The target is a plasmid stabilization protein, and the binder is a nanobody (VHH) of 121 residues. The site lies mainly on the target's N-terminal strand and the helices that follow it, where hydrophobic side chains sit among lysines and other polar residues.

Target sequence: MKIRYSKTALKFLNKLDKKSVSRIVSGIEGLTQKPPVGDIKVMQGLQDGTMRLRVGGWRVIYRYTEENKLEVLLVLEIGNRGDIYK

Starting nanobody: QVQLVESGGGMVQPGGSLRLSCAASGFTFSDYWMSWVRRAPGKGPEWVSVILWSDQSMSYADSVEGRFTISRDNAKNTLYLQMNSLKPEDTALYYCARNKGYRLRSELDYWGQGTQVTVSS

Predicted starting complex, target first:
Amino acid sequence: MKIRYSKTALKFLNKLDKKSVSRIVSGIEGLTQKPPVGDIKVMQGLQDGTMRLRVGGWRVIYRYTEENKLEVLLVLEIGNRGDIYK
Amino acid sequence: QVQLVESGGGMVQPGGSLRLSCAASGFTFSDYWMSWVRRAPGKGPEWVSVILWSDQSMSYADSVEGRFTISRDNAKNTLYLQMNSLKPEDTALYYCARNKGYRLRSELDYWGQGTQVTVSS
């Protein structure tokens, strides 16, 4: 399964050190396994299958989609949990 | 010495396909994100796509999403761009570029010579 990152998600990764980026990317790659691996929750109030993965102090907003009959994991946003709970 | 050599450009009709290759040497290829950038006649550089450390993680400019596919073979130190449903607007010199460390788009530190893609009826 291929993983497509939004510009917003990549912009967030650009702020982090290499170890943090590697850890987040590795956690996201776990979502392509069957069954998906990670600390996963369905996002409340959304009807489009948007989900959340936790990786340490970060969270990843994502959903699965189909492009040209192939499954694709869309990474919509990556954020810091601390910034969200201020 | 870092070296990036693009190939696979040419002339095609609208709707056609091309596959670009970029042979990388002089660095540990798998340690770097890699990008394709294009420069159309009379225009500045336009970022096309980036691939992370593995062949699994990538991003595309809106103008090429669904038509272009970036890939890499870390065993062969090679970056690829499969271009389908080509349009006249895709006419450009296409460059392979190395992302500085893990950085997206902001700093591409080494570039190839480019390979010309021409799409015309």

Residues are numbered sequentially along each chain, not by an antibody scheme. Every structure and outcome here comes from computation, and none from a binding experiment.

In the starting model, the binder's CDR2 pairs backbone to backbone with the target strand at I3 and Y5 and also reaches the helix carrying V21, S22 and V25. CDR3 lies along the target from L10 to V21, and framework residues meet target R4. Each variant adds one binder mutation to the parent sequence, meaning the best design so far, and is compared with it.

## Variant 1: M58N

Is complex formation predicted to be favoured or disfavoured by M58N? Neither; it is essentially unaffected.

In CDR2, M58 rests against target K2 while its backbone hydrogen-bonds to target I3 and Y5. Asparagine keeps the backbone pairing and trades the K2 contact for a hydrogen bond to target R4. Elsewhere, binder D62 gains a salt bridge to target K7, and binder S57 loses its hydrogen bond to target Y5. These exchanges may simply cancel, and the parent sequence stays as it is.

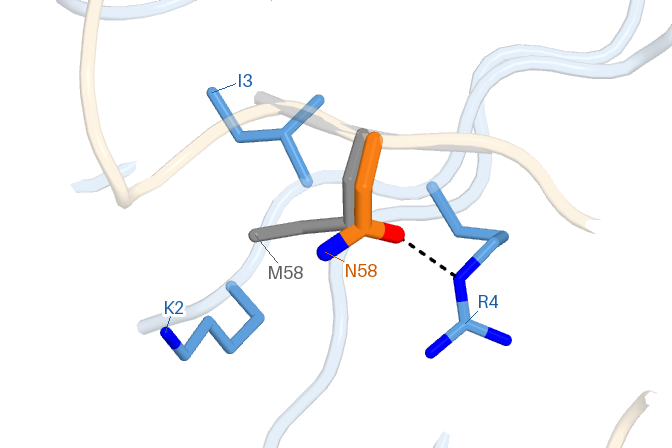
M58N beside target K2, I3 and R4, with the old side chain in gray, the new one in orange and target residues in blue. Here and below, any dashes link polar atoms that lie close in one sampled model; the text counts only contacts that most of the models share.

## Variant 2: S57Y

Does S57Y strengthen the binder's modelled hold on the target? No, predicted binding gets far weaker.

The small S57 of CDR2 sits against target Y5 and hydrogen-bonds to it. With tyrosine, the complex cannot be modelled reliably, so there are no new contacts to interpret. A plausible reason is that the ring is too large for the space between the target's strand and helix. Serine is retained.

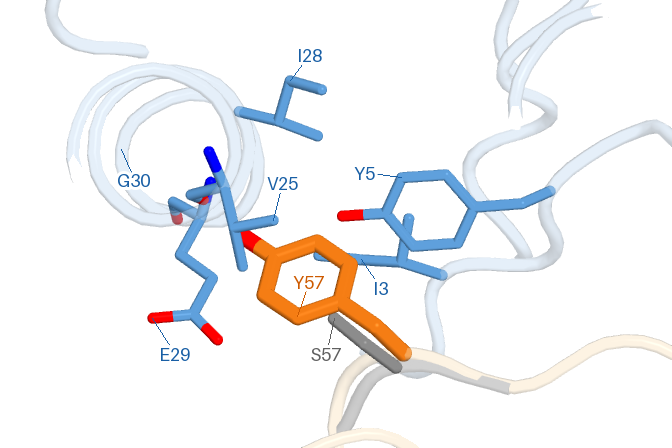
S57Y, overlaid on the parent's pose, among target I3, Y5, V25, I28, E29 and G30.

## Variant 3: R103S

Is the binder expected to bind the target better with R103S? Yes, better.

At this CDR3 position, arginine and serine both only graze target N14. The contact gained lies elsewhere, a salt bridge from framework D62 to target K7, but it also appeared with M58N for no net benefit. The contacts therefore leave the gain largely unexplained, though removing a long, positive side chain near a lysine-rich surface may help. R103S joins the parent sequence.

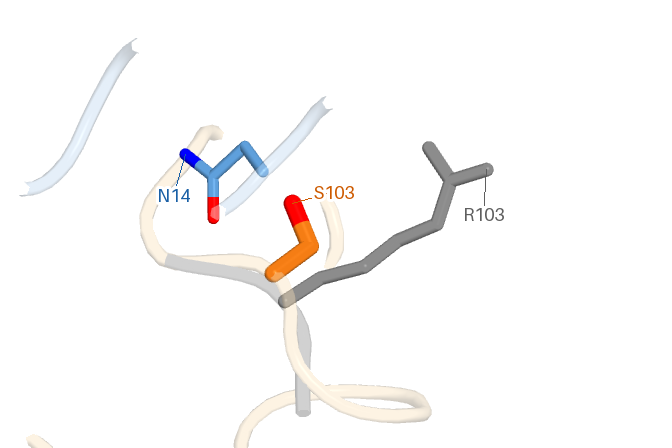
R103S next to target N14.

## Variant 4: L108F

True or false: the L108F variant is predicted to outperform the parent sequence in binding the target. False, the two tie.

Neither leucine nor phenylalanine makes a lasting contact with the target from this part of CDR3. A larger hydrophobic side chain presumably has little to offer so far from the interface, and the mutation is left behind.

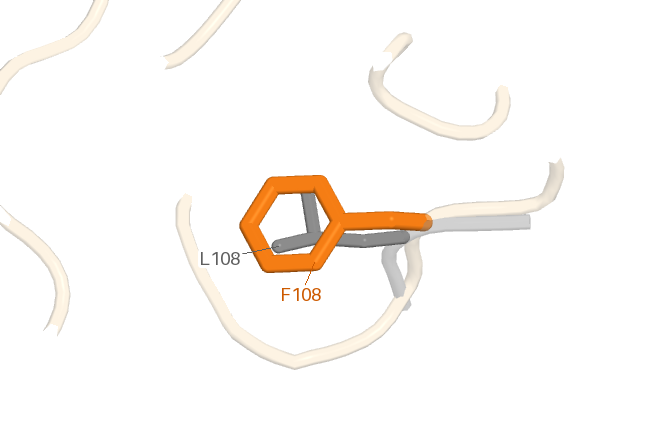
L108F, with no target residue near enough to be drawn.

## Variant 5: S57N

Suppose S57N were present. Would the nanobody become a poorer binder in the model? No, about as good as before.

Asparagine preserves serine's packing and hydrogen bond with target Y5, and adds packing against target I3 and a hydrogen bond to target E29. However, binder W53 loses contact with target V25, and the bridge from binder D62 to target K7 disappears. A modestly larger polar residue seems to fit this CDR2 position, with local gains offset elsewhere. The parent keeps serine.

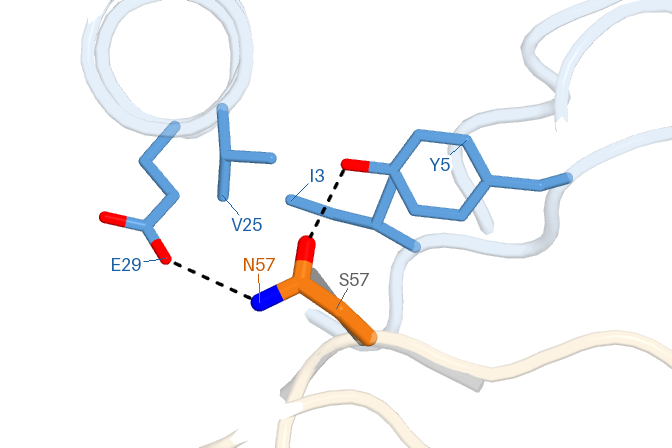
S57N with target I3, Y5, V25 and E29.

## Variant 6: D55W

Does the model favour or disfavour complex formation with D55W? It disfavours it.

D55 in CDR2 engages target K2 through a salt bridge and a backbone hydrogen bond. Tryptophan gives up both and leans on target M1 instead. Packing against the end of a chain is probably a poor substitute for a matched pair of charges, so aspartate stays.

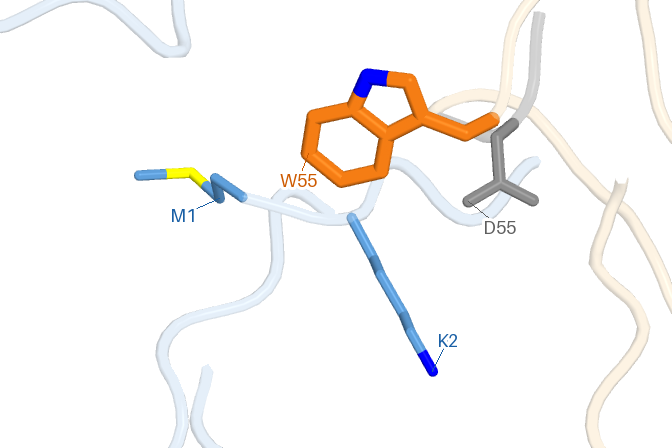
D55W near target M1 and K2.

## Variant 7: Q56I

Is Q56I predicted to strengthen how the binder holds onto the target? Yes, it strengthens the computed binding.

Q56 in CDR2 hydrogen-bonds to target T32 and the backbone of target M1. Isoleucine drops those bonds, keeps the backbone pairing and packing with target I3, and also lies against target E29. Neighbouring binder S57 gains a hydrogen bond to that glutamate. Isoleucine is hydrophobic and well suited to strands, which may be worth more here than polar bonds that compete with water. Q56I is carried forward alongside R103S.

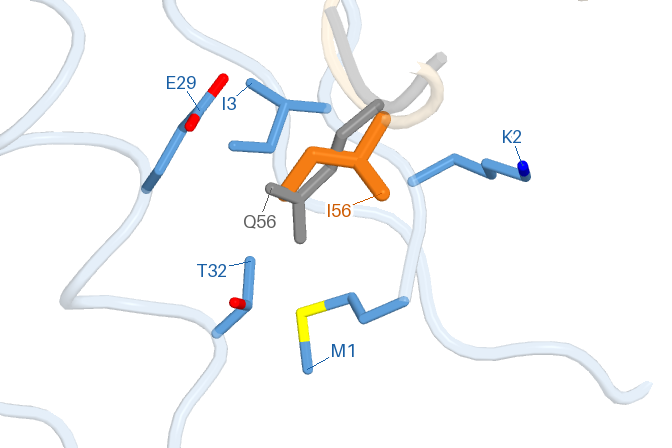
Q56I among target M1, K2, I3, E29 and T32.

## Variant 8: S103G

Does the modelled binder bind the target better with S103G? Yes, better.

Serine only brushes target N14, and glycine makes similarly faint contact with target L10 and N14. The clearer change is next door in CDR3, where Y102 gains a backbone-to-backbone hydrogen bond with target N14 while losing its packing against target D17 and a bond to the backbone of target K18. Glycine permits backbone angles that other residues resist, and may let the loop settle more comfortably. It replaces serine in the parent sequence.

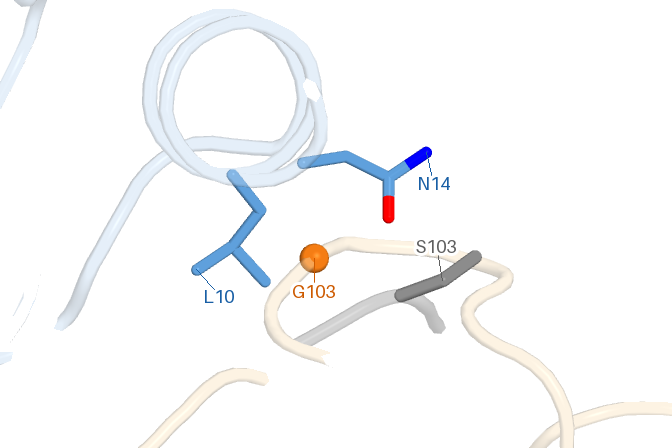
S103G beside target L10 and N14.

## Variant 9: M58V

True or false: the M58V variant would beat the parent sequence in predicted binding. False, it would underperform.

Valine maintains the CDR2 backbone bonds to target I3 and Y5, but loses methionine's contact with target K2 and gains nothing. Asparagine also lost that contact, yet reached target R4 and tied with its parent. The short, branched valine may fall behind because it engages neither residue. Methionine remains.

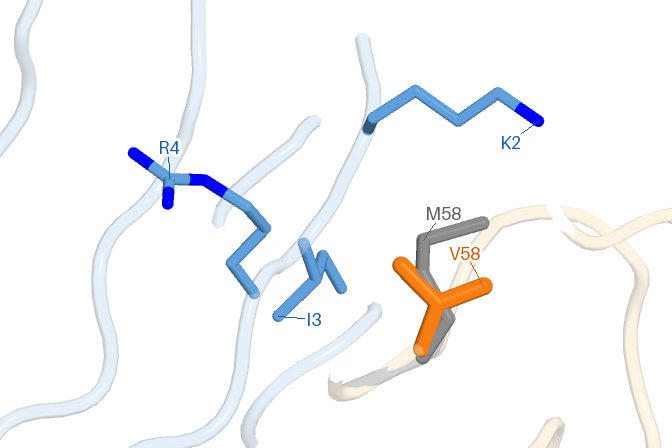
M58V alongside target K2, I3 and R4.

## Variant 10: S57A

Suppose the binder carried S57A. Would it be predicted to become a poorer binder of the target? Yes, a poorer one.

Alanine still touches target Y5, but without the hydroxyl it cannot make serine's hydrogen bonds to target Y5 and E29. Binder S54 loses its bond to E29 as well. Since asparagine was tolerated, this CDR2 position appears to need a compact side chain that can hydrogen-bond. The mutation is not kept.

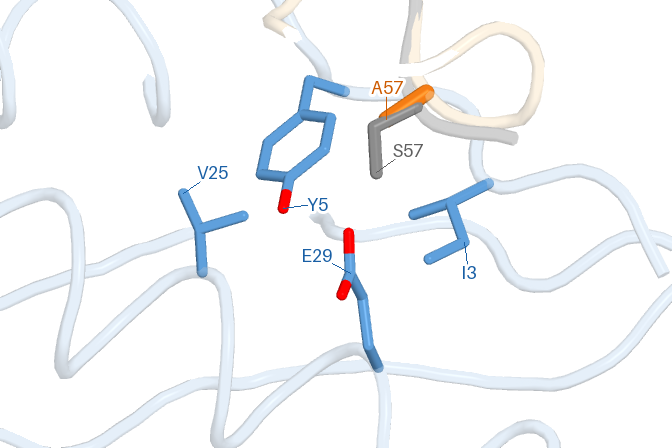
S57A with target I3, Y5, V25 and E29.

## Variant 11: W53M

Is computed complex formation favoured or disfavoured by W53M? Strongly disfavoured.

W53 in CDR2 spreads its ring over V21, S22 and V25 on the target helix, whereas methionine scarcely reaches S22. Binder W33 picks up contact with target L13, but binder Y102 loses its backbone bond to target N14. A flexible hydrophobic chain apparently cannot replace the broad, rigid face of tryptophan, which stays in the parent.

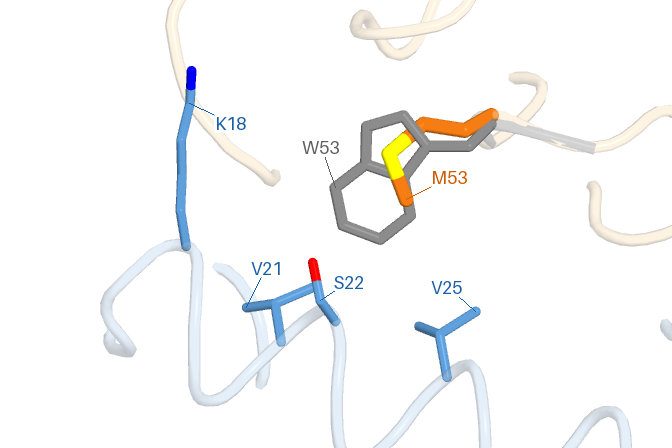
W53M facing target K18, V21, S22 and V25.

## Variant 12: L52Y

Does L52Y tighten the binder's predicted grip on the target? No, the modelled binding gets weaker.

L52 in CDR2 nestles against target Y5 and V25. Tyrosine keeps these partners and extends to target L10 and L13, and binder W47 also gains contact with L10. Meanwhile, binder S59 loses its packing against target Y5 and L10. The larger ring may displace that neighbour or bury its hydroxyl unfavourably, so touching more residues need not mean a better fit. Leucine is retained.

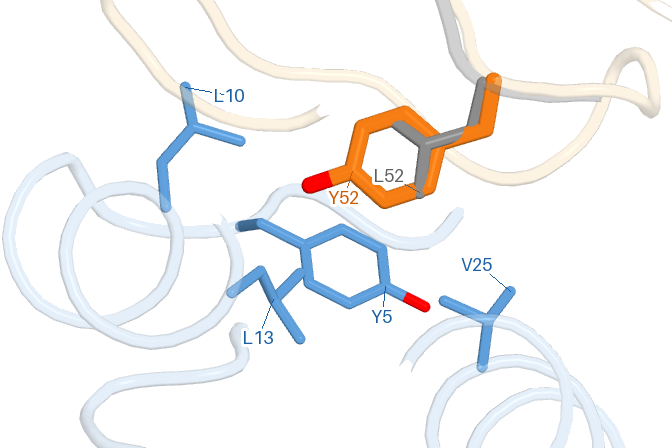
L52Y among target Y5, L10, L13 and V25.

## Variant 13: L104V

Is the binder predicted to bind better with L104V? No, about the same.

In the parent sequence, L104 of CDR3 lies against target K7, L10 and K11. The shorter valine keeps K7 and L10 but no longer reaches K11, which suggests that this last contact contributes little. The parent is unchanged.

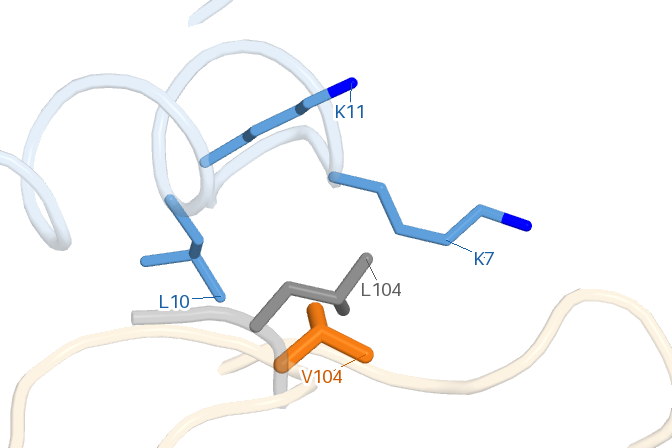
L104V beside target K7, L10 and K11.

## Variant 14: G103R

True or false: the G103R variant is expected to bind the target better than the parent sequence. False, it is expected to bind worse.

This mutation restores the starting residue in CDR3. Where glycine hardly meets the target, arginine hydrogen-bonds to the backbone of target N14, but binder Y102 loses its own backbone bond to that residue. The result supports the idea that glycine helps through loop shape, although arginine's positive charge may also count against it. Glycine stays.

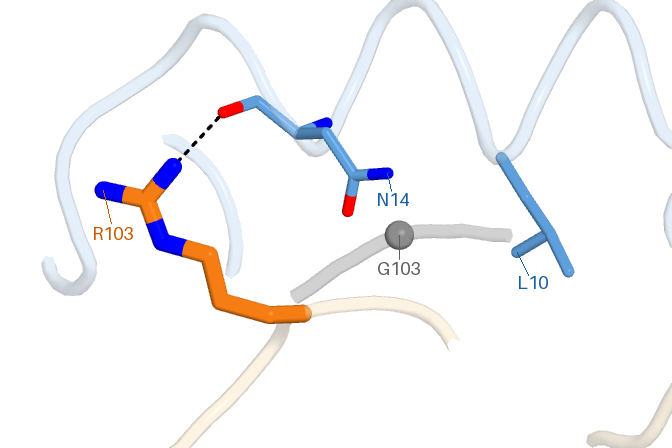
G103R near target L10 and N14.

## Variant 15: W53T

Suppose W53T were introduced. Would the model make this a poorer binder? Yes, a much poorer one.

Threonine has no persistent contact with the target, so the CDR2 tryptophan's packing across target V21, S22 and V25 is gone. The losses spread to the salt bridge from binder D55 to target K2, the backbone bond from binder Y102 to target N14, and the packing of binder L104 against target L10. New contact between binder W33 and target L13 does not make up for them. W53 seems to help seat both loops, and it is kept.

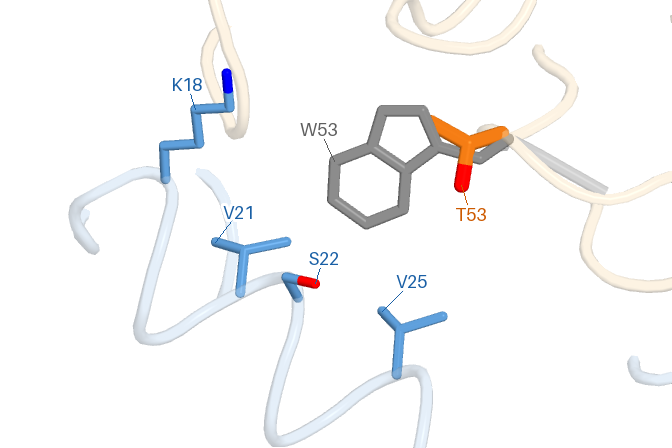
W53T with target K18, V21, S22 and V25.

## Variant 16: M58L

Is M58L expected to favour or disfavour formation of the complex? Neither; the prediction hardly moves.

Leucine preserves the CDR2 backbone pairing with target I3 and Y5 and shifts its packing from target K2 to R4, while framework Y60 loses its own contact with R4. Together with the asparagine and valine variants, this suggests that contact with either target residue will serve. Methionine stays in the parent.

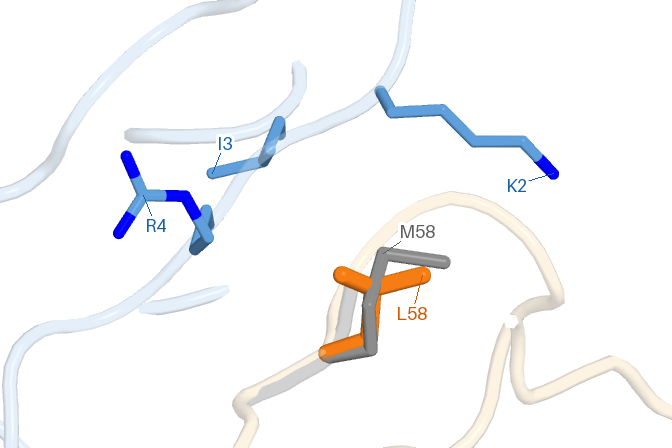
M58L alongside target K2, I3 and R4.

## Variant 17: W53L

Does W53L strengthen the binder's computed hold on the target? No, predicted binding becomes far weaker.

Although hydrophobic, leucine keeps none of tryptophan's contacts with target V21, S22 and V25 and finds no stable alternative. Binder D55 again loses its salt bridge to target K2, and binder Y102 its backbone bond to target N14. As methionine and threonine also fare badly, the size and flat shape of the ring probably matter at this CDR2 position. The parent keeps tryptophan.

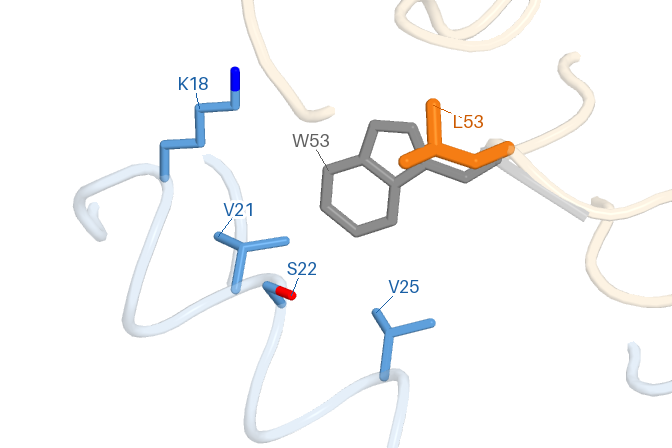
W53L facing target K18, V21, S22 and V25.

## Variant 18: S54H

Does the binder bind the target better in the model with S54H? No, about the same.

Serine and histidine both hydrogen-bond to target E29 from this CDR2 position. Binder W33 loses contact with target L10, at no evident net cost. There seems to be room for a larger polar side chain, but no advantage in it, so serine remains.

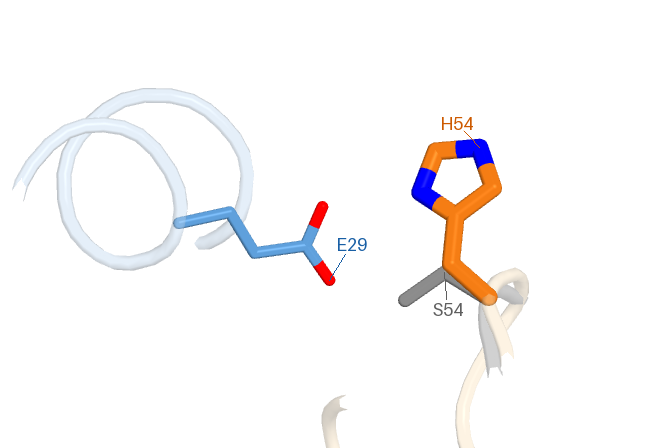
S54H next to target E29.

## Variant 19: Y102F

True or false: the Y102F variant would outperform the parent sequence in computed binding. False, the two would tie.

Phenylalanine lies against target K18 and V21 as tyrosine does, and keeps the backbone bond to target N14. This CDR3 residue appears to work through its ring and backbone, with little need for the hydroxyl. The mutation is not carried forward.

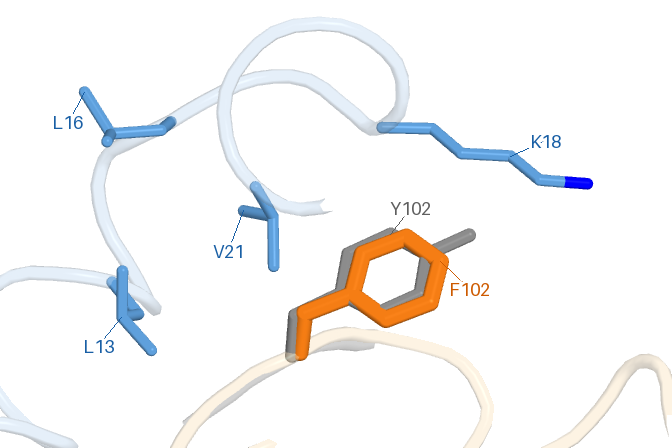
Y102F among target L13, L16, K18 and V21.

## What the target wants from a binder

The best design overall carries Q56I and R103G, the latter reached by way of serine. Its predicted binding is far better than that of the starting nanobody, and its interface is modelled with confidence.

Final sequence: QVQLVESGGGMVQPGGSLRLSCAASGFTFSDYWMSWVRRAPGKGPEWVSVILWSDISMSYADSVEGRFTISRDNAKNTLYLQMNSLKPEDTALYYCARNKGYGLRSELDYWGQGTQVTVSS

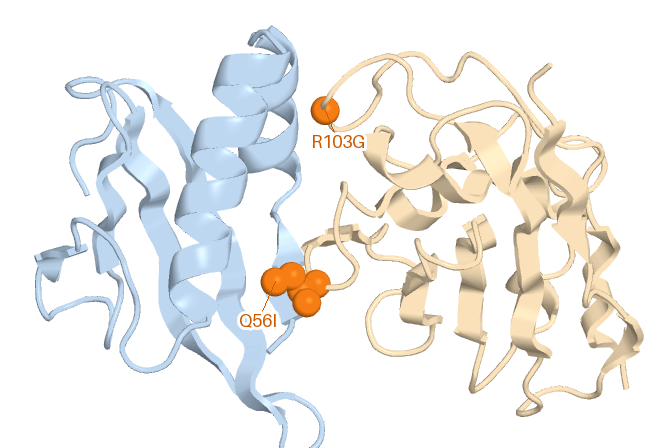
The whole final complex, with the target in pale blue, the binder in pale orange and the mutated positions, Q56I and R103G, as orange spheres.

The predictions favour a binder whose CDR2 pairs with the target's first strand, through backbone bonds from positions 56 and 58 to target I3 and Y5. Isoleucine is preferred to glutamine at binder position 56. At 58, methionine, leucine and asparagine all serve, each reaching target K2 or R4. Binder position 55 favours aspartate opposite target K2, and 57 a compact hydrogen-bonding residue, serine or asparagine, facing target Y5 and E29.

Against the helices, the clearest predicted need is tryptophan at binder position 53, covering target V21, S22 and V25, with leucine beside it at 52. In CDR3, the models favour glycine at 103 and accept either tyrosine or phenylalanine at 102 and either leucine or valine at 104. The binder mutations S54H and L108F make little difference.

The predictions weigh most heavily against a smaller, non-aromatic residue at binder position 53 and a bulky ring at 57. They also disfavour tyrosine at 52, tryptophan at 55, alanine at 57, valine at 58 and arginine at 103.